Pairing a minibinder with an exposed strand of a HicB-like antitoxin domain

An exposed β-strand poses a mixed chemical problem: its backbone needs hydrogen-bond partners, its nonpolar side chains need cover, and nearby charges must be paired or left in water. Here an 89-residue minibinder meets such a site on the HicB-like antitoxin of toxin-antitoxin system domain-containing protein from Secundilactobacillus. All structures and binding outcomes are computed predictions, not measurements.

Target sequence: MAQRLVYPAIFDPTVMINRVQITVPDVPGVKVMGTTNEQAAQKAAEAVGKELVKSNDELPVPSTPGELKTKPGQTVSFIVLDLDEYRK

Starting binder: SNVFYMQANNSKGERVVVTVEMPENASYEEIVEIARIIMERWREIEAKHRAGKPRLRIKVGDREFVVYIEKKPNGNWRLTVKDAEEEEQ

Predicted structure:
């Protein structure tokens, strides 16, 4: 059965030139770096999926965009994943 | 505006990224539901693109949206979601 999740993520292009860092505040330990938003987002989804399948079925409640604090240069977008893709 | 990034698998089993640009006049609850519908109906979206019909209408509550479907040369996808009433002008 598909288990579809949506988490807000902070995209930060200011950490390193020509790179985008993504953190997922609701899933501690997820921090990834990519060369584009798309590549970074794919890595973020993988990291979230791998982290969440380790646990005992308690899933973090996603924050709303207004609950996240960002610094200048950071933006919020959303990572969507099917958790069942990571349970094998 | 709000951008959602999801994953899909192509016919070779390779993961690709689907970037979804959400309508500006939709609530957060509506755009989260739009994202879930797109994931659920992903195979239908692929089929519509292959058939040369790159549009899909979806309903969320009492509202209708149109999903415009583009496949990029690199194999990733770009979906643009618009309020159906604005598109009927």
């Amino acid at each position: 059965m598909a288990q579809r999740l949506v988490y807000p993520a902070i995209f930060d292009p200011t950490v390193m030139i020509n790179r985008v860092q993504i953190t997922v505040p609701d899933v501690p330990g997820v921090k990834v770096m990519g060369t584009t938003n798309e590549q970074a987002a794919q890595k973020a989804a993988e990291a979230v999926g791998k982290e969440l399948v380790k646990s005992n079925d308690e899933l973090p409640v996603p924050s709303t965009p207004g609950e996240l604090k960002t610094k200048p240069g950071q933006t919020v977008s959303f990572i969507v994943l099917d958790l069942d893709e990571y349970r094998k | 505006s709000n951008v959602f990034y999801m994953q899909a698998n192509n016919s070779k089993g390779e993961r690709v990224v689907v970037t979804v640009e959400m309508p500006e006049n939709a609530s957060y609850e509506e755009i989260v539901e739009i994202a879930r519908i797109i994931m659920e109906r992903w195979r239908e979206i692929e089929a519509k693109h292959r058939a040369g019909k790159p549009r899909l209408r979806i309903k969320v509550g009492d509202r209708e949206f149109v999903v415009y479907i583009e496949k990029k040369p690199n194999g990733n996808w770009r979906l643009t979601v618009k309020d159906a009433e604005e598109e009927e002008q």

The binder's first strand pairs with the target strand carrying Phe78 and Val80. Its first helix reaches target Phe78, Val80 and Arg4, while its second strand faces target Glu38, Gln42 and Tyr86. Each variant edits the working design, the best binder so far.

The first variant, p.Arg15Phe, replaces a second-strand arginine that hydrogen-bonds to target Tyr86 and, through its backbone, Gln42. Predicted binding is unchanged, and arginine stays. The ring lies against target Glu85 and Tyr86, perhaps offsetting the lost bonds.

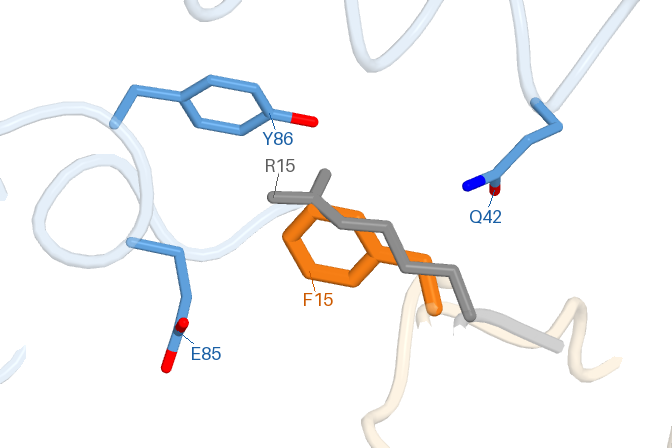
Edit p.Arg15Phe, with the old side chain gray, the new one orange, and target Gln42, Glu85 and Tyr86 blue. Only one of the repeated predictions is pictured each time, with dashes for its possible hydrogen bonds; some don't hold up in repeat predictions, and the text doesn't count them.

On the pairing strand, p.Met6Ile alters a residue resting on target Val80. The edit is expected to help and joins the working design. Isoleucine keeps that contact, binder Gln7 gains a backbone hydrogen bond to target Val80, and binder Ile31 reaches target Phe78, though a few other contacts lapse. A β-branched side chain favors strand geometry and may steady the pairing.

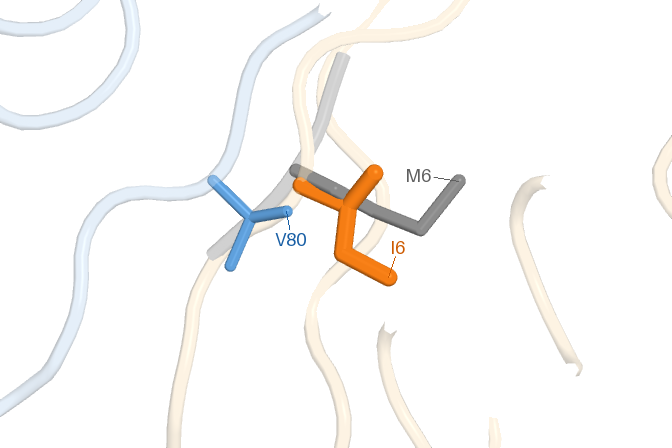
Edit p.Met6Ile beside target Val80.

In the first helix, p.Ala35Leu enlarges another neighbor of target Val80. Predicted binding is reduced. Leucine still meets that valine, but binder Tyr28 and Ile31 lose target Phe78, suggesting that the bulk displaces the helix.

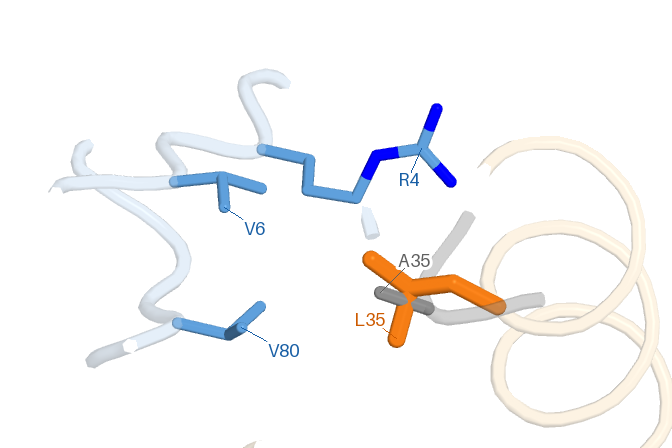
Edit p.Ala35Leu with target Arg4, Val6 and Val80.

The variant p.Thr19Ser + p.Ala35Leu combines that leucine with the trimming of a second-strand threonine that grazes target Glu38. The pair is expected to hurt greatly. Serine remains marginal, while leucine touches target Phe78 and Val80. These contacts do not explain the larger loss.

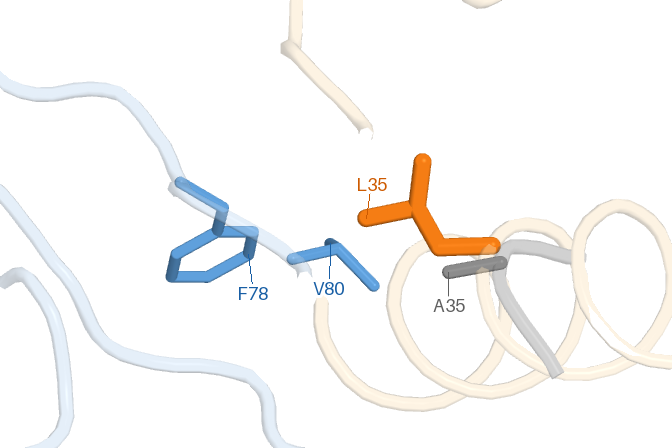
Edit p.Ala35Leu with target Phe78 and Val80.

In p.Thr19Ser + p.Lys53Leu, the same serine edit accompanies replacement of a loop lysine with no lasting target contact. Predicted binding holds level, and neither edit is kept. Neither new residue engages the target consistently, so both positions appear peripheral.

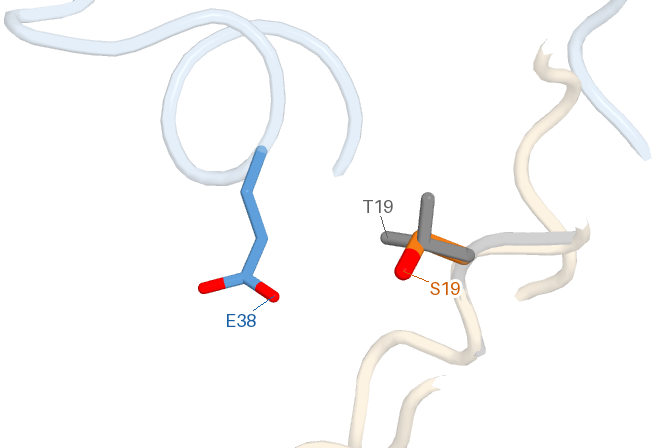
Edit p.Thr19Ser near target Glu38.

The edit p.Met39Asn changes a helix methionine that spans target Arg4, Val80, Leu81 and Asp82. Predicted binding is sharply reduced. Asparagine hydrogen-bonds to the arginine but reaches none of the others, and binder Ile31 and Ala35 lose their contacts. A short polar group seems a poor substitute for flexible nonpolar cover.

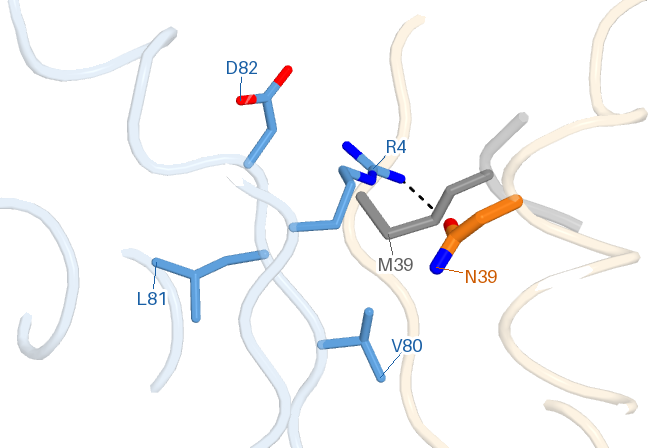
Edit p.Met39Asn among target Arg4, Val80, Leu81 and Asp82.

With p.Met39Gln, a longer amide replaces the same methionine. This is expected to hurt. Glutamine also contacts only target Arg4, again with a hydrogen bond. Its length may soften the loss relative to asparagine, but both results suggest a preference for nonpolar character, and methionine stays.

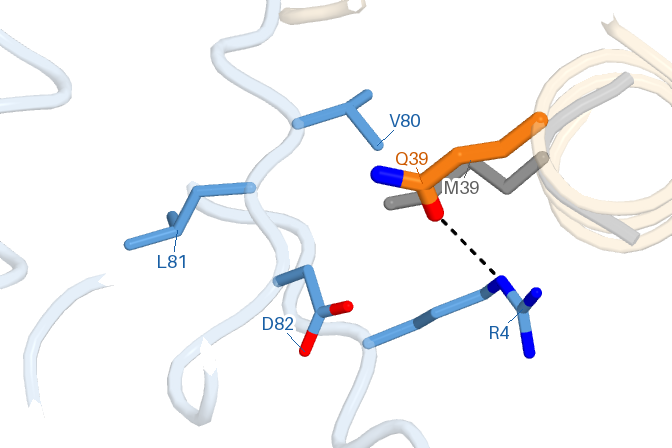
Edit p.Met39Gln among target Arg4, Val80, Leu81 and Asp82.

In a binder loop, p.Asn74Met replaces a hydrogen-bond partner of target Glu38. The result is reduced predicted binding. Methionine finds no stable partner, and binder Val17, Ile31 and Ala35 each lose a contact. A long nonpolar side chain may suit this loop poorly.

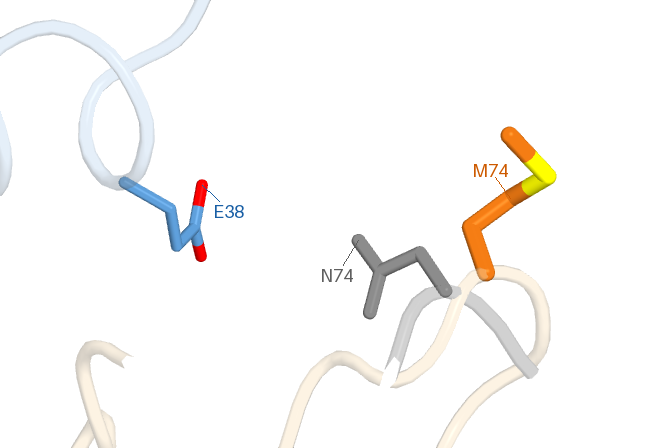
Edit p.Asn74Met near target Glu38.

The variant p.Arg36Gln + p.Asn74Thr changes that asparagine along with a helix arginine that skims target Arg4. Predicted binding is unchanged, so the working design stands. Glutamine settles against target Arg4, and threonine loses the bond to target Glu38 while binder Thr19 gains one. The loop's bond thus looks replaceable, although the edits could offset each other.

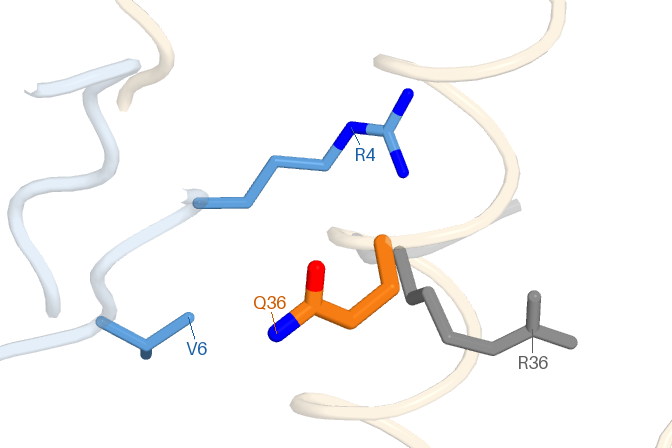
Edit p.Arg36Gln with target Arg4 and Val6.

On the pairing strand, p.Ile6Thr + p.Gln7Val replaces the isoleucine on target Val80 and a glutamine that touches target Ala45 and hydrogen-bonds to Tyr86 and the Val80 backbone. Together they are expected to hurt. Threonine bonds to that backbone, whereas valine loses the glutamine's contacts and meets target Gln42. Polarity at binder position 6 may be costly, but the edits are not separated.

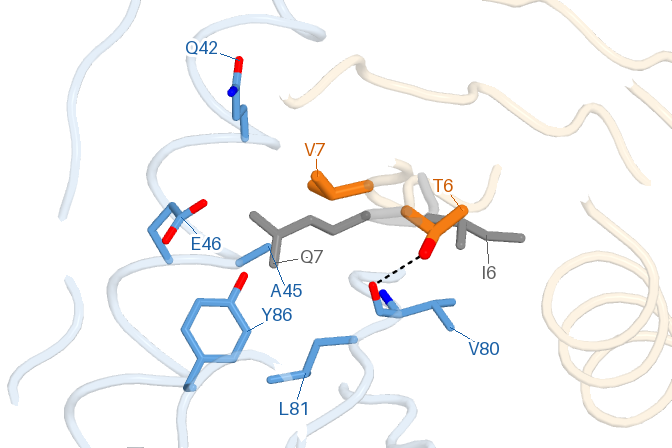
Edits p.Ile6Thr + p.Gln7Val with target Gln42, Ala45, Val80 and Tyr86.

The edit p.Val17Ile adds a carbon to a second-strand residue lying against target Glu38 and Gln42. No clear change in binding is predicted, and valine stays. Isoleucine touches the same pair, apparently finding nothing more to cover.

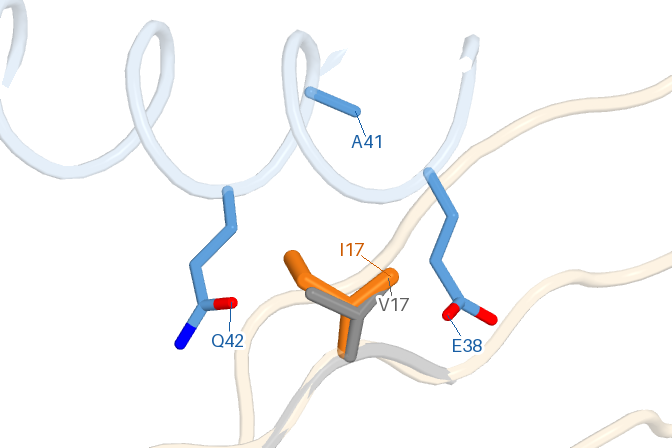
Edit p.Val17Ile with target Glu38, Ala41 and Gln42.

With p.Ile6Leu, the isoleucine on target Val80 gives way to its isomer. Predicted binding is greatly reduced. Leucine keeps the contact, but binder Gln7 loses its backbone bond to target Val80. Since methionine also fares worse than isoleucine, and the threonine-containing variant falls short, this position probably favors both β-branching and nonpolar character.

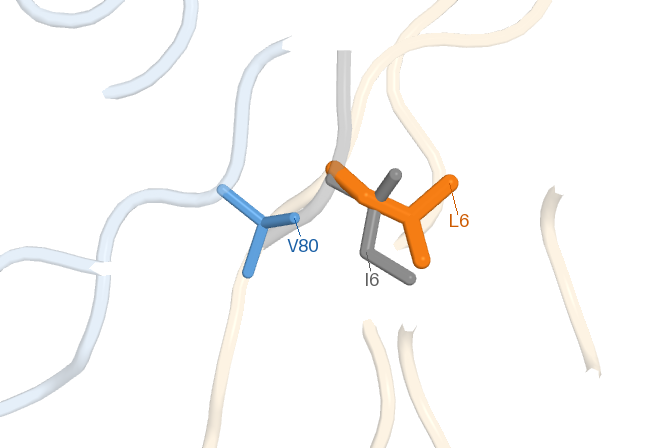
Edit p.Ile6Leu beside target Val80.

The variant p.Arg15Lys + p.Asn74Gly replaces an arginine contacting target Gln42, Glu85 and Tyr86 and the asparagine bonded to target Glu38. It leaves predicted binding about the same and is set aside. Lysine retains only the backbone bond to target Gln42, and glycine makes no lasting contact. Losing the loop's hydrogen bond therefore seems insufficient to explain the p.Asn74Met result.

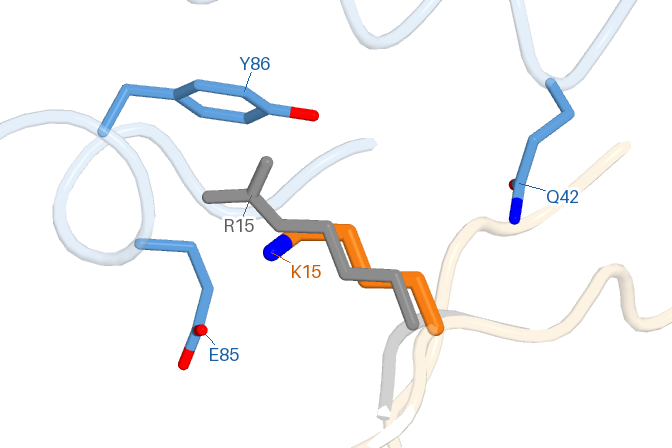
Edit p.Arg15Lys with target Gln42, Glu85 and Tyr86.

In p.Gln7Val + p.Val32Lys, the glutamine contacting target Ala45, Val80 and Tyr86 changes together with a helix valine that brushes target Val6. Predicted binding is improved, and both edits enter the working design. Binder Val7 lies against target Gln42 and Ala45 and keeps the backbone bond to Val80, while the lysine remains marginal. Binder Asn9 engages target Glu85 and binder Arg15 forms a salt bridge with target Glu46, although binder Met39 loses some contacts. Another β-branched residue may firm up the strand, but neither edit can be credited alone.

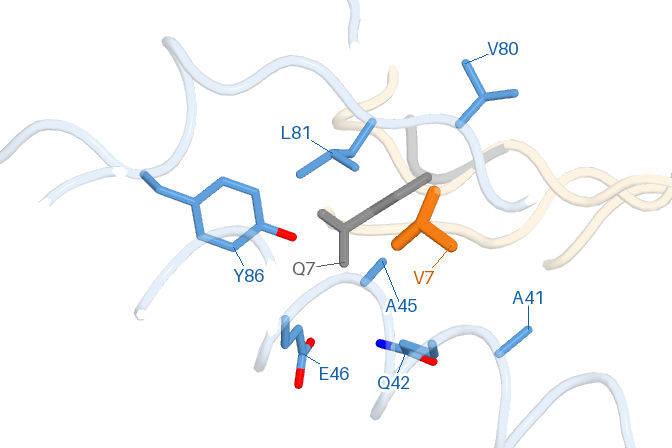
Edit p.Gln7Val with target Gln42, Ala45, Glu46, Val80 and Tyr86.

The edit p.Phe4Met replaces a first-strand ring that covers target Phe78 and Val80. Predicted binding is unaffected, and phenylalanine stays. Methionine covers the same residues, suggesting that nonpolar bulk suffices without aromaticity.

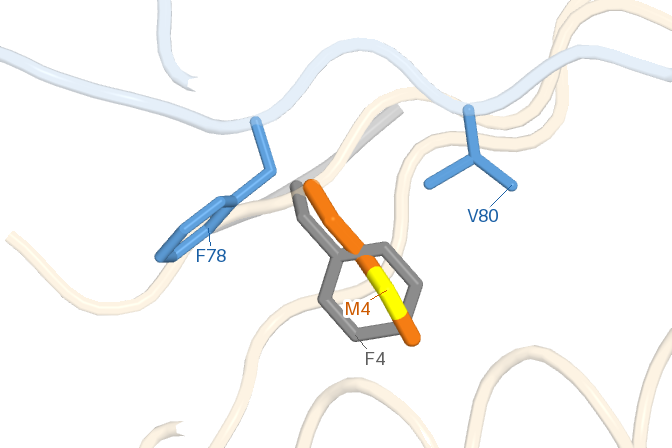
Edit p.Phe4Met with target Phe78 and Val80.

Further along that strand, p.Ala8Lys places a positive charge where alanine lightly touches target Glu85. It is expected neither to help nor to hurt, and is not kept. Lysine forms no salt bridge with that glutamate, perhaps remaining solvated, and the bridge from binder Arg15 to target Glu46 disappears.

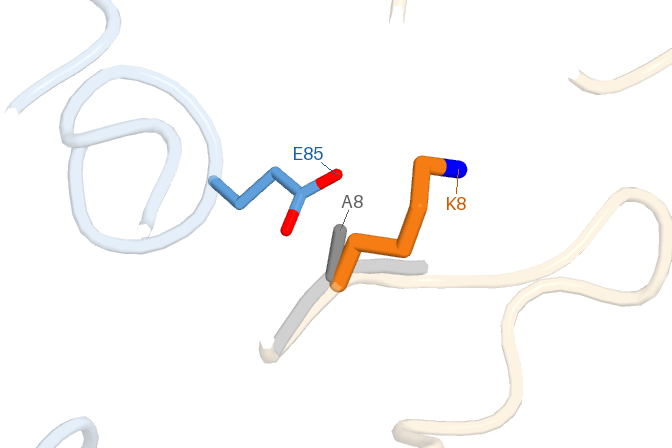
Edit p.Ala8Lys near target Glu85.

The best design overall carries p.Met6Ile + p.Gln7Val + p.Val32Lys. Its predicted binding is greatly improved over the start, and its interface is modelled with confidence.

Final binder: SNVFYIVANNSKGERVVVTVEMPENASYEEIKEIARIIMERWREIEAKHRAGKPRLRIKVGDREFVVYIEKKPNGNWRLTVKDAEEEEQ

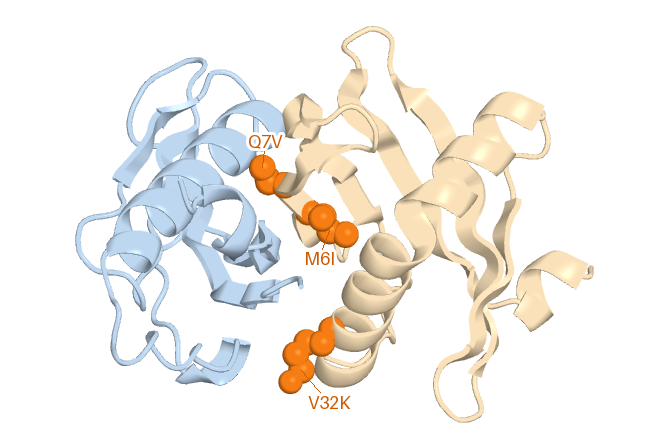
The whole final complex, with the target pale blue, the binder pale orange and side chains that differ from the start as orange spheres.

The predictions favor a binder whose first strand pairs with the backbone of target Phe78 and Val80 and covers their side chains. On the binder, this means phenylalanine or methionine at position 4, the unvaried Tyr5 making backbone bonds, and nonpolar, β-branched isoleucine at 6, with Val7 favored in the company of Ile6 and Lys32. The binder helix does best with a small Ala35 against target Val80 and a long, nonpolar Met39 beside target Arg4. The polar rim around target Glu38, Glu85 and Tyr86 appears more tolerant, and an added hydrogen bond or charge does not guarantee a predicted gain. The binder choices the predictions disfavor are leucine at 6 or 35, an amide at 39, methionine at 74 and, less certainly, threonine at 6.